Biochemist: The target is the NAD(P)-binding domain-containing protein, from Bacteria. Its sequence: MPALVVGADTPQGAKIIDALTQRDGDLRAFVSTSDARGHLLARGIPAANGDVSDGSHVGGAAYGAFCVICVSTATHDERERAFAGTPEAVVAQWADGFKDAGVARIIWVSCDDVDGSALADIGAEFVSIVFDKTAPSRVLHLVDADTV
The starting antibody Fv, heavy chain and light chain: VH: EVQLVESGPALVKPTQTLTLTCSFSGFSLSTTDVAVSWIRQPPGKALEWLALIIIVLGKSYITYSSSLKTRLTISKDTSKSQVVLTMTNMDPVDTATYYCARSIDVIDTGESGLALWGRGTLVTVSS VL: QPVLTQPPSASGTPGQRVTISCSGSSSNIGGYGASWYQQVPGTAPKLLIYGSSKRPSGVPDRFSGSKSATSASLAISGLQSEDEADYYCAAIDGRDFDRWVFGGGTKLTVL

Here is the predicted structure of the unmutated complex.
Amino acid sequence: MPALVVGADTPQGAKIIDALTQRDGDLRAFVSTSDARGHLLARGIPAANGDVSDGSHVGGAAYGAFCVICVSTATHDERERAFAGTPEAVVAQWADGFKDAGVARIIWVSCDDVDGSALADIGAEFVSIVFDKTAPSRVLHLVDADTV
Amino acid sequence: EVQLVESGPALVKPTQTLTLTCSFSGFSLSTTDVAVSWIRQPPGKALEWLALIIIVLGKSYITYSSSLKTRLTISKDTSKSQVVLTMTNMDPVDTATYYCARSIDVIDTGESGLALWGRGTLVTVSS
Amino acid sequence: QPVLTQPPSASGTPGQRVTISCSGSSSNIGGYGASWYQQVPGTAPKLLIYGSSKRPSGVPDRFSGSKSATSASLAISGLQSEDEADYYCAAIDGRDFDRWVFGGGTKLTVL
């Protein structure tokens, strides 16, 4: 089943992408710039770019994905705030989009104090982890786990 | 001026493999990020998208129509500034005008459109 | 069942405003928008609108586009006889990035 990384162009998201390339499964990325998209496409990794605050776009990227990995750092992208003015409002936009897309599992990767709890209430399996040097390998395990 | 020209056989027999070439002028595939699609149109019918090749950072990223992906191969020939489409096991229902087209923006998912089209080449599949 | 649905025909008289719809889903048009093409019989398609509402250079401003959560619309104001053509919408199929799909086309007749 496909996995989507939202915030794949953050430092933490890039390490998670690298870990997920080890699995035998489809991987997708959502990034904030066309340049970041081009770098991922050159690696053979499908990627969409757009405004992270746009829940319909982020949700569109999650359509058909089993699992979405959400990197909290991505909610701080000040360049693209047309649809939500705060990191928690961005998370609420993602929650609406992932609910519409029918996502089955969400992994919240906490890199700061942003509250990801809006993602816990959409009817998907939800797990929160704190980013550290072991987080990419833990995400790899959680994506392929039978349940979380 | 940037131009695209399709070339290939006008007549193909059923079961044969079709090879079409899209030739570019006005830019180089070795130095230009670009996205090129193939589209076909049976006589009197709708446009059907077939395949896309995105050339970015010297690498190719390729997608195909889900219904035809087992029959299609798209590739580039950088030295000739060409994109090549092959389609296997041709059938009379594959009779169409085949177009190549370049996207307006190679690296933006939501803001792309097919800005520059070749004139098309008619391929008839008949015994 | 087609991914993008257009009415097979539309009509108007010179000077009128005509709209052509393209029905899709939140996963394609809602998330990624649409592009529009004009095809005069016997010629290659020409891009009219990309990014749902942007016009490439050389396209008159009487052509405009918009989208909603599941659909896109092309509007032609000040209709002219040369606008008689086939019109196609296109969008990314939301199940895979950079996989495109066209609507079935709309034949516009100028009465």
């Amino acid at each position: 089943m496909p996995a989507l990384v939202v915030g794949a162009d953050t430092p933490q998201g890039a390490k998670i992408i690298d870990a997920l390339t080890q699995r035998d499964g489809d991987l997708r990325a959502f990034v904030s710039t066309s340049d970041a998209r081009g770098h991922l496409l050159a690696r053979g990794i499908p990627a969409a770019n757009g405004d992270v605050s746009d829940g319909s776009h982020v949700g569109g990227a999650a359509y058909g994905a089993f699992c979405v990995i959400c990197v909290s750092t991505a909610t701080h992208d000040e360049r693209e705030r047309a649809f939500a003015g705060t990191p928690e409002a961005v998370v609420a936009q993602w929650a609406d989009g992932f609910k519409d897309a029918g996502v089955a599992r969400i992994i919240w990767v906490s890199c700061d104090d942003v509250d990801g709890s809006a993602l816990a209430d959409i009817g998907a399996e939800f797990v929160s982890i704190v980013f550290d040097k072991t987080a990419p390998s833990r995400v790899l395990h959680l994506v392929d786990a039978d349940t979380v | 001026e940037v131009q695209l020209v399709e070339s290939g056989p006008a007549l193909v027999k059923p079961t044969q493999t079709l090879t079409l070439t899209c030739s570019f002028s006005g830019f180089s595939l070795s130095t230009t990020d670009v996205a090129v699609s193939w589209i076909r149109q049976p006589p009197g019918k709708a446009l059907e998208w077939l395949a896309l090749i995105i050339i970015v950072l010297g690498k190719s990223y390729i997608t195909y129509s889900s219904s035809l992906k087992t029959r299609l191969t798209i590739s580039k020939d950088t030295s000739k500034s060409q994109v090549v489409l092959t389609m296997t096991n041709m059938d009379p229902v594959d009779t169409a005008t085949y177009y190549c087209a370049r996207s307006i923006d190679v690296i933006d998912t939501g803001e792309s459109g097919l800005a520059l089209w070749g004139r098309g080449t008619l391929v008839t599949v008949s015994s | 069942q087609p991914v993008l649905t257009q009415p097979p025909s539309a009509s108007g008289t010179p000077g009128q405003r005509v709209t052509i719809s393209c029905s899709g889903s939140s996963s394609n048009i809602g998330g990624y928008g649409a592009s529009w093409y004009q095809q005069v019989p016997g010629t290659a398609p020409k891009l009219l609108i990309y990014g749902s509402s942007k016009r490439p250079s050389g396209v008159p401003d009487r052509f405009s586009g918009s989208k909603s959560a599941t659909s896109a619309s092309l509007a032609i104001s000040g209709l002219q006889s040369e606008d008689e053509a086939d019109y196609y919408c296109a969008a990314i199929d939301g199940r895979d990035f950079d996989r495109w799909v066209f609507g079935g086309g709309t034949k516009l007749t100028v009465l």
Every structure and binding effect discussed here comes from computed prediction, not from measurement.

Biochemist: Counting residues sequentially along each chain, the first trial combines heavy-chain I107L, D108A and T109F with light-chain G31E. What do the old residues touch, and what follows?

Structural biologist: Heavy-chain I107 sits against target S34, and its backbone hydrogen-bonds to target R37. D108 lies lightly near S34, R37 and N49. T109 hydrogen-bonds to R37 and N49 and rests on A48, while light-chain G31 brushes S56 and H57. With all four replacements, the design is predicted to bind far worse, so the start remains the running best. The model gives no dependable placement, so new contacts cannot be read. One possible cost is that phenylalanine lacks threonine's hydrogen-bonding hydroxyl, but four changes at once leave the cause open.

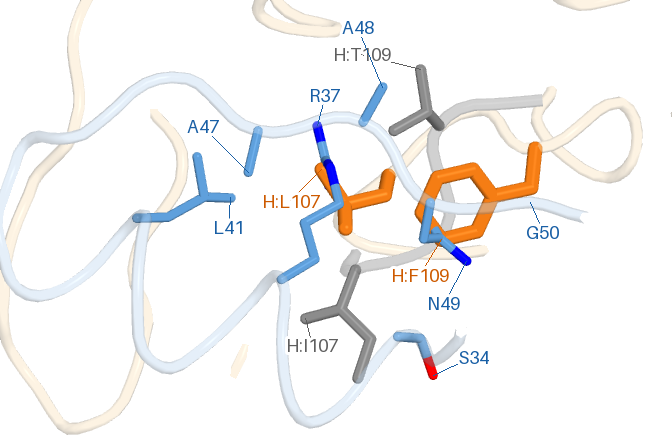
Close-up of heavy-chain T109F and I107L laid onto the earlier design's pose, with old side chains gray, new ones orange and target residues, including S34, R37, A48 and N49, blue. Dashes in these pictures mark polar contacts in a single prediction; a bond that most other predictions lack is treated as absent in the text.

Biochemist: Next, heavy-chain D108M with light-chain F97S, again on the start.

Structural biologist: D108 makes only light contact with target S34, R37 and N49. F97 is busier, covering target R28, P46, A47, A48 and A61. Predicted affinity falls sharply, and the running best is unchanged. The pose is too uncertain to show what M108 or S97 touches. A likely factor is that serine, small and polar, cannot replace phenylalanine's apolar surface, though D108M may contribute.

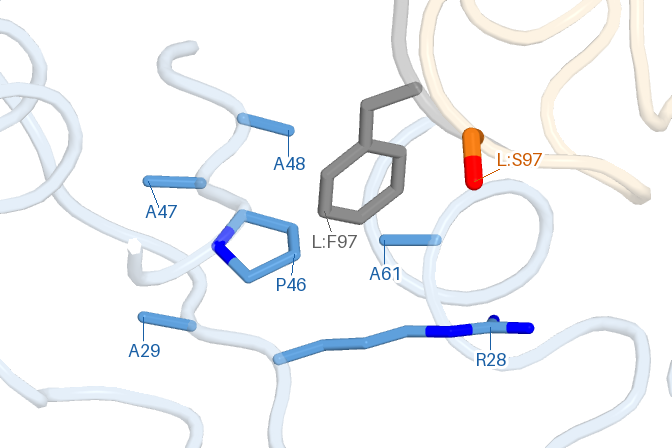
Close-up of light-chain F97S laid onto the earlier design's pose, with target R28, P46, A47, A48 and A61 among the residues drawn.

Biochemist: The third trial has heavy-chain K59D and D108S plus light-chain G30N and F97L. What is at stake?

Structural biologist: K59 contacts target A42, and G30 grazes S56. D108 and F97 have the contacts just described. This combination is expected to be a much weaker binder, and nothing is carried forward. No reliable new interface emerges. Leucine is apolar but not aromatic, so F97L may give up some of the ring's contact; the trial cannot separate that from the other three replacements.

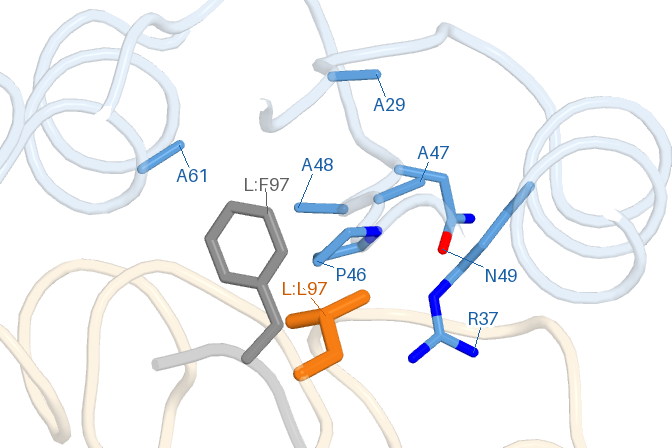
Close-up of light-chain F97L laid onto the earlier design's pose, with target R37, P46, A47, A48 and A61 among the residues drawn.

Biochemist: Now heavy-chain K59W and D108Y, with light-chain G94K and D98W.

Structural biologist: K59 again touches target A42, and D108 lies near S34, R37 and N49. Light-chain G94 skims G60 and Y63, while D98 forms a salt bridge with R37. Together, the replacements are predicted to destabilize the complex strongly. The start stays in place, and the new side chains cannot be positioned with confidence. Tryptophan carries no negative charge to pair with R37, which probably hurts, but the loss is shared among four edits.

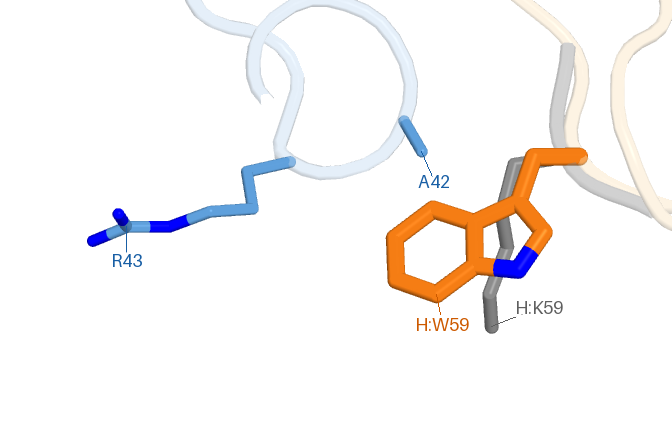
Close-up of heavy-chain K59W laid onto the earlier design's pose, with target A42 and R43 drawn.

Biochemist: Trial five is heavy-chain I107L with light-chain G31T.

Structural biologist: I107 contacts target S34 and hydrogen-bonds through its backbone to R37; G31 only brushes S56 and H57. The pair is predicted to bind better, so L107 and T31 both enter the running best. L107 keeps the old contacts and adds G38, while T31 rests on H57 and G60. Heavy-chain V56 also gains L41, although light-chain Y32 loses its firm contacts with H57 and G60 and its hydrogen bond to the A61 backbone. The added apolar contact around position 107 may outweigh that loss, but neither replacement is isolated.

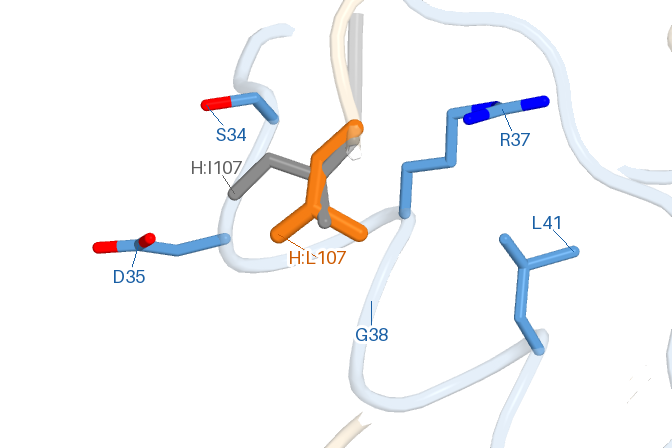
Close-up of heavy-chain I107L, with target S34, D35, R37, G38 and L41 drawn.

Biochemist: On that design, trial six makes heavy-chain V56I and Y61R with light-chain R95D and F97A.

Structural biologist: V56 covers target G38, L41 and A42, and Y61 covers L41, G44 and P46. R95 contacts Y63 and hydrogen-bonds through its backbone to R28; F97 fills the same R28-to-A61 surface as before. Predicted affinity drops steeply, and all four are discarded. The new contacts are unresolved. Alanine's small side chain probably leaves much of F97's surface uncovered, with the other edits as possible contributors.

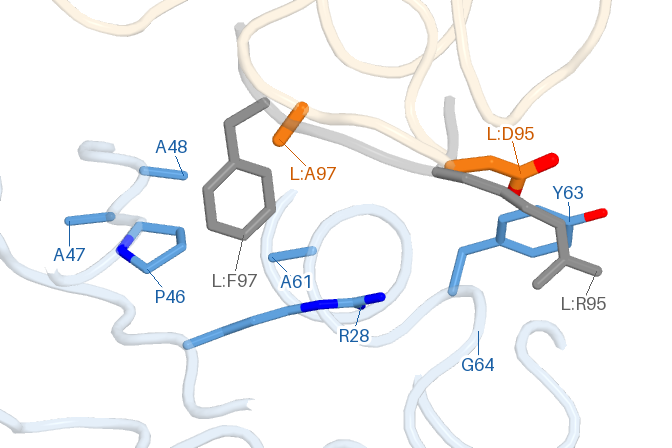
Close-up of light-chain F97A and R95D laid onto the earlier design's pose, with target R28, P46, A47, A48, A61 and Y63 among the residues drawn.

Biochemist: Trial seven joins heavy-chain V106L and L107V to light-chain S27R and Y32P.

Structural biologist: V106 lies near target R37, and L107 holds S34, G38 and R37. Light-chain S27 touches Y63, while Y32 now makes only slight contact with H57, G60 and A61. The set is predicted to be a far weaker binder, so the running best stands. Here the contacts are readable: R27 adds a hydrogen bond to the D100 backbone and P32 rests on H57, but V107 loses G38. Elsewhere, V56 loses L41, and T109 loses its A48 contact and backbone hydrogen bond to N49. Valine's smaller side chain may explain the lost G38 contact, though not necessarily the whole decline.

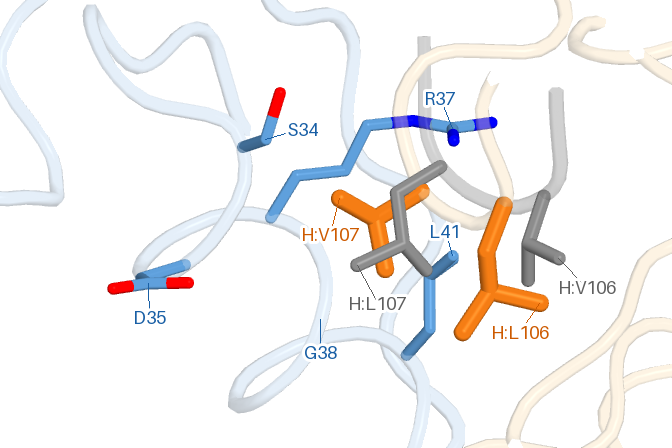
Close-up of heavy-chain L107V and V106L, with target S34, D35, R37, G38 and L41 drawn.

Biochemist: For trial eight, the replacements are heavy-chain L57Q, L107Y and D108I, plus light-chain F97K.

Structural biologist: L57 lies on target H39 and A42. L107 contacts S34, G38 and R37, D108 sits near S34, R37 and N49, and F97 covers its usual patch. The complex is predicted to be severely destabilized, and the running best does not move. Its new interface cannot be trusted in detail. F97K puts a positive charge beside target R28, a plausible source of repulsion, but it is one of four changes.

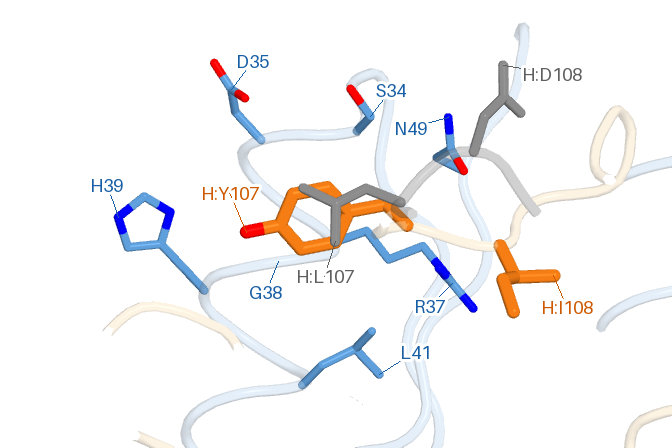
Close-up of heavy-chain L107Y and D108I laid onto the earlier design's pose, with target S34, R37, G38, H39 and N49 among the residues drawn.

Biochemist: Trial nine replaces two neighbors, heavy-chain T109W and G110L.

Structural biologist: T109 hydrogen-bonds to target R37 and N49 and rests on A48. G110 has no steady target contact. Predicted affinity decreases greatly, leaving T109 and G110 in the running best. The model does not settle on a credible arrangement for W109 and L110, so the contacts offer no firm explanation.

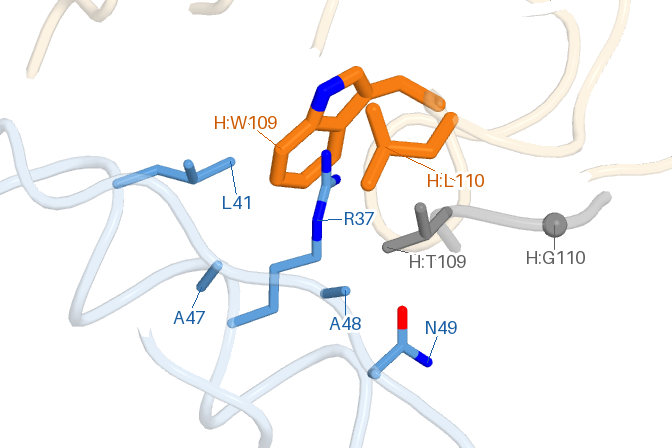
Close-up of heavy-chain T109W and G110L laid onto the earlier design's pose, with target R37, L41, A47, A48 and N49 drawn.

Biochemist: Trial ten keeps G110 but pairs heavy-chain L107I with T109W.

Structural biologist: L107 touches target S34 and G38 and hydrogen-bonds through its backbone to R37; T109 engages R37, A48 and N49. Again the design is expected to bind far worse, and neither replacement is kept. No trustworthy contacts are available for I107 or W109. The result shows that this pairing is disfavored, not which member causes the loss.

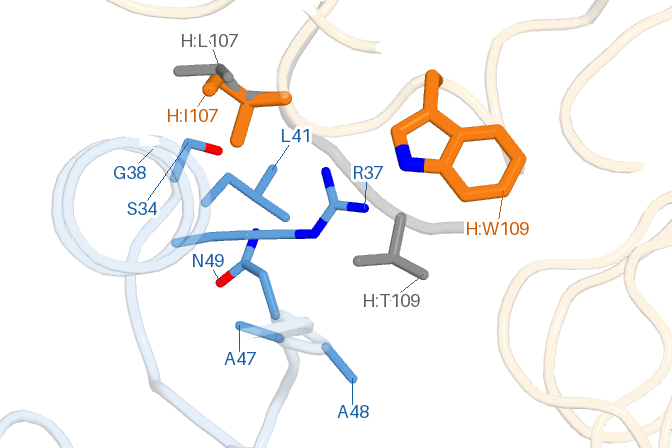
Close-up of heavy-chain L107I and T109W, with target S34, R37, G38, A48 and N49 among the residues drawn.

Biochemist: Trial eleven uses heavy-chain L107R and T109S with light-chain R95Y and F97L.

Structural biologist: The old L107 and T109 span target S34, R37, G38, A48 and N49. R95 reaches R28 and Y63, and F97 covers R28, P46, A47, A48 and A61. This version is predicted to be a much weaker binder, so the running best persists. Its interface remains unresolved. L107R brings positive charge toward target R37, which may be unfavorable, although three other replacements cloud the reading.

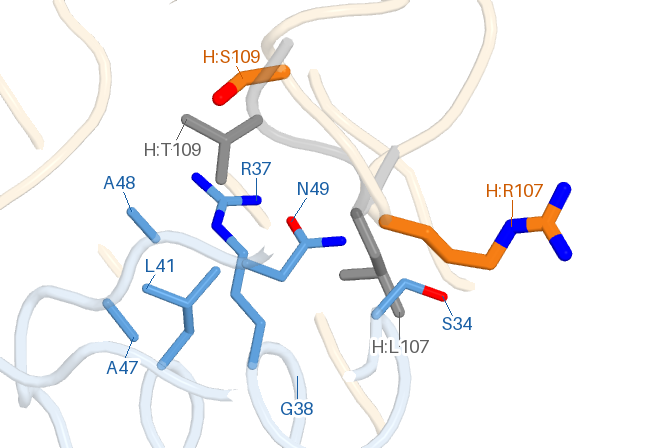
Close-up of heavy-chain L107R and T109S laid onto the earlier design's pose, with target S34, R37, G38, A48 and N49 among the residues drawn.

Biochemist: In trial twelve, heavy-chain V56L accompanies light-chain F97W.

Structural biologist: V56 contacts target G38, L41 and A42; F97 contacts R28, P46, A47, A48 and A61. The two together are predicted to weaken binding heavily and are not carried forward. The new contacts stay uncertain. Both replacements preserve apolar character but add bulk, so poor fit is a reasonable inference; which site matters more is unknown.

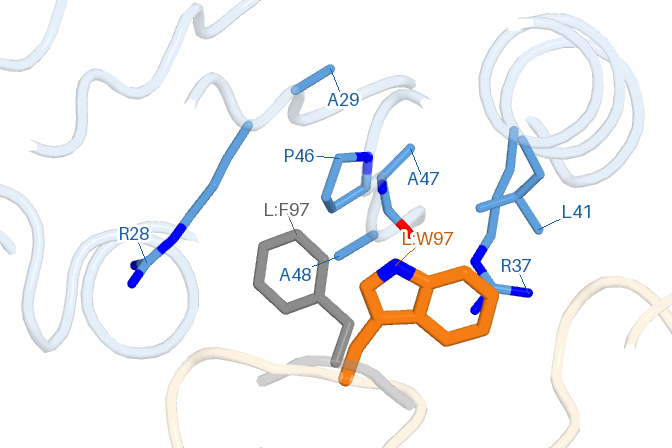
Close-up of light-chain F97W laid onto the earlier design's pose, with target R28, R37, P46, A47 and A48 among the residues drawn.

Biochemist: Trial thirteen has heavy-chain L57Y and L107I, plus light-chain R95H and F97Y.

Structural biologist: L57 touches target H39 and A42, and L107 touches S34, G38 and R37. R95 and F97 still hold their R28, Y63 and alanine-rich surroundings. Predicted affinity again falls by a large margin, and the running best is retained. There is no dependable new pose. F97Y keeps the ring but adds a polar hydroxyl, which may suit this largely apolar surface less well; the other edits could matter equally.

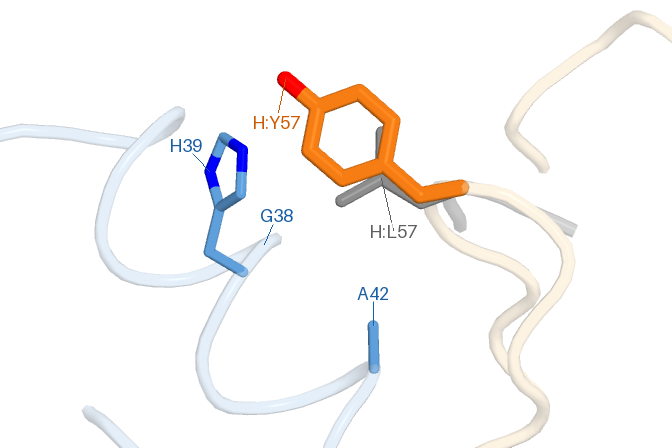
Close-up of heavy-chain L57Y laid onto the earlier design's pose, with target G38, H39 and A42 drawn.

Biochemist: Trial fourteen returns to heavy-chain T109W and G110L, now with heavy-chain A115D and light-chain T31G.

Structural biologist: T109 engages target R37, A48 and N49, while G110 and A115 have no steady contact. T31 rests on H57 and G60. The four together are predicted to stabilize the complex, and all become part of the running best. W109 covers R37 and A48 and keeps the backbone hydrogen bond to N49; L110 reaches H57. G31 hydrogen-bonds through its backbone to H57, and Y32 regains H57 and G60. D115 still touches nothing steadily. Larger apolar side chains at 109 and 110 may help, but that pair fared far worse in trial nine, so the benefit depends on A115D, T31G or both. The contacts do not say which.

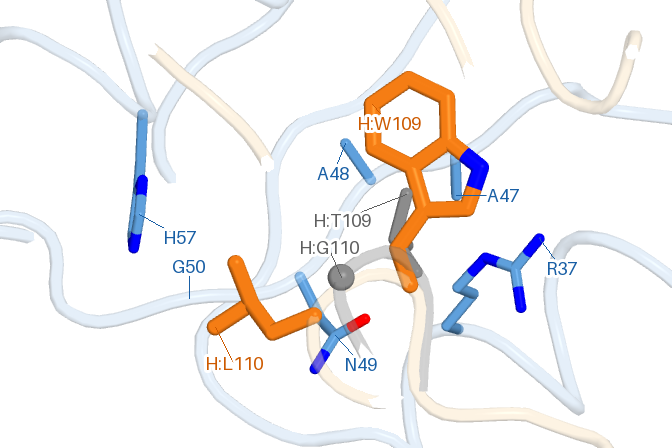
Close-up of heavy-chain T109W and G110L, with target R37, A48, N49 and H57 among the residues drawn.

Biochemist: Trial fifteen then makes heavy-chain W109D and L110G on that design.

Structural biologist: W109 covers target R37 and A48 and hydrogen-bonds through its backbone to N49; L110 contacts H57. The double replacement is predicted to bind far worse, so W109 and L110 stay. D109 retains A48 and N49, even adding a side-chain hydrogen bond to the N49 backbone, but G110 has no steady contact. New hydrogen bonds also appear from V106 to R37, D108 to S34 and G30 to S56, while I54 loses L41, D108 loses N49 and S26 loses Y63. Losing two large apolar side chains probably costs more than the new polar contacts return.

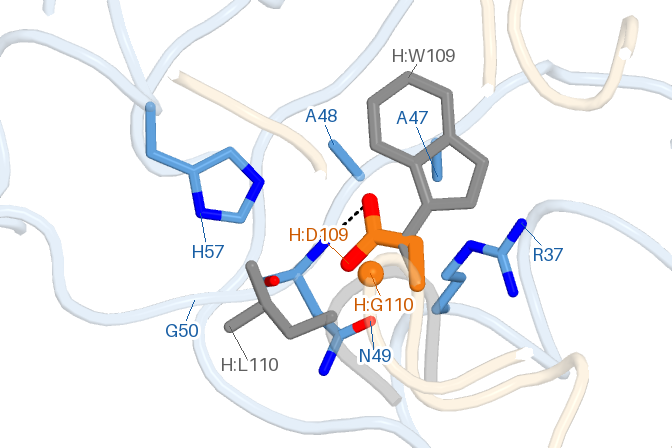
Close-up of heavy-chain W109D and L110G, with target R37, A48, N49 and H57 among the residues drawn.

Biochemist: Which design finishes as the overall best?

Structural biologist: The trial-fourteen design does, and it is predicted to bind better than the start. It carries heavy-chain I107L, T109W, G110L and A115D; light-chain position 31 is back to glycine.
Final heavy chain and light chain: VH: EVQLVESGPALVKPTQTLTLTCSFSGFSLSTTDVAVSWIRQPPGKALEWLALIIIVLGKSYITYSSSLKTRLTISKDTSKSQVVLTMTNMDPVDTATYYCARSIDVLDWLESGLDLWGRGTLVTVSS VL: QPVLTQPPSASGTPGQRVTISCSGSSSNIGGYGASWYQQVPGTAPKLLIYGSSKRPSGVPDRFSGSKSATSASLAISGLQSEDEADYYCAAIDGRDFDRWVFGGGTKLTVL

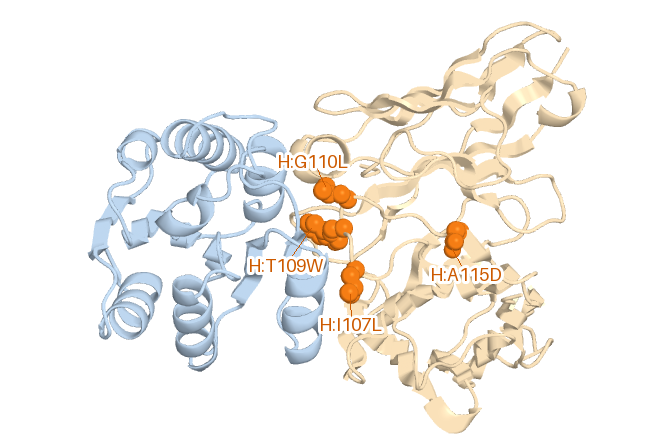
The whole final complex, with the target pale blue, the binder pale orange and the side chains that differ from the start shown as orange spheres.

Biochemist: What does this target want from a binder?

Structural biologist: The predictions favor light-chain F97 against target R28, P46, A47, A48 and A61. Serine, leucine, alanine, lysine, tryptophan and tyrosine all appear there in far weaker designs, though never alone. They also favor an acid at light-chain 98 to pair with R37, and R95 beside R28 and Y63.

On the heavy chain, they favor V56, L57, K59 and Y61 along target G38 to P46, with leucine at 107 near S34 and G38. Replacements at 56, 57, 59 and 61 appear only in weaker combinations, so each site's own share is uncertain. D108 is also best left alone on this evidence.

Tryptophan at 109 and leucine at 110 suit R37, A48 and H57 in the final setting, but not in every background. Near H57, light-chain glycine at 31 lets Y32 make good contact, whereas threonine is also tolerated in one improved design. The predictions advise against stripping apolar surface from 109 and 110, placing extra positive charge near R28 or R37, or assuming that a replacement will behave the same way in new company.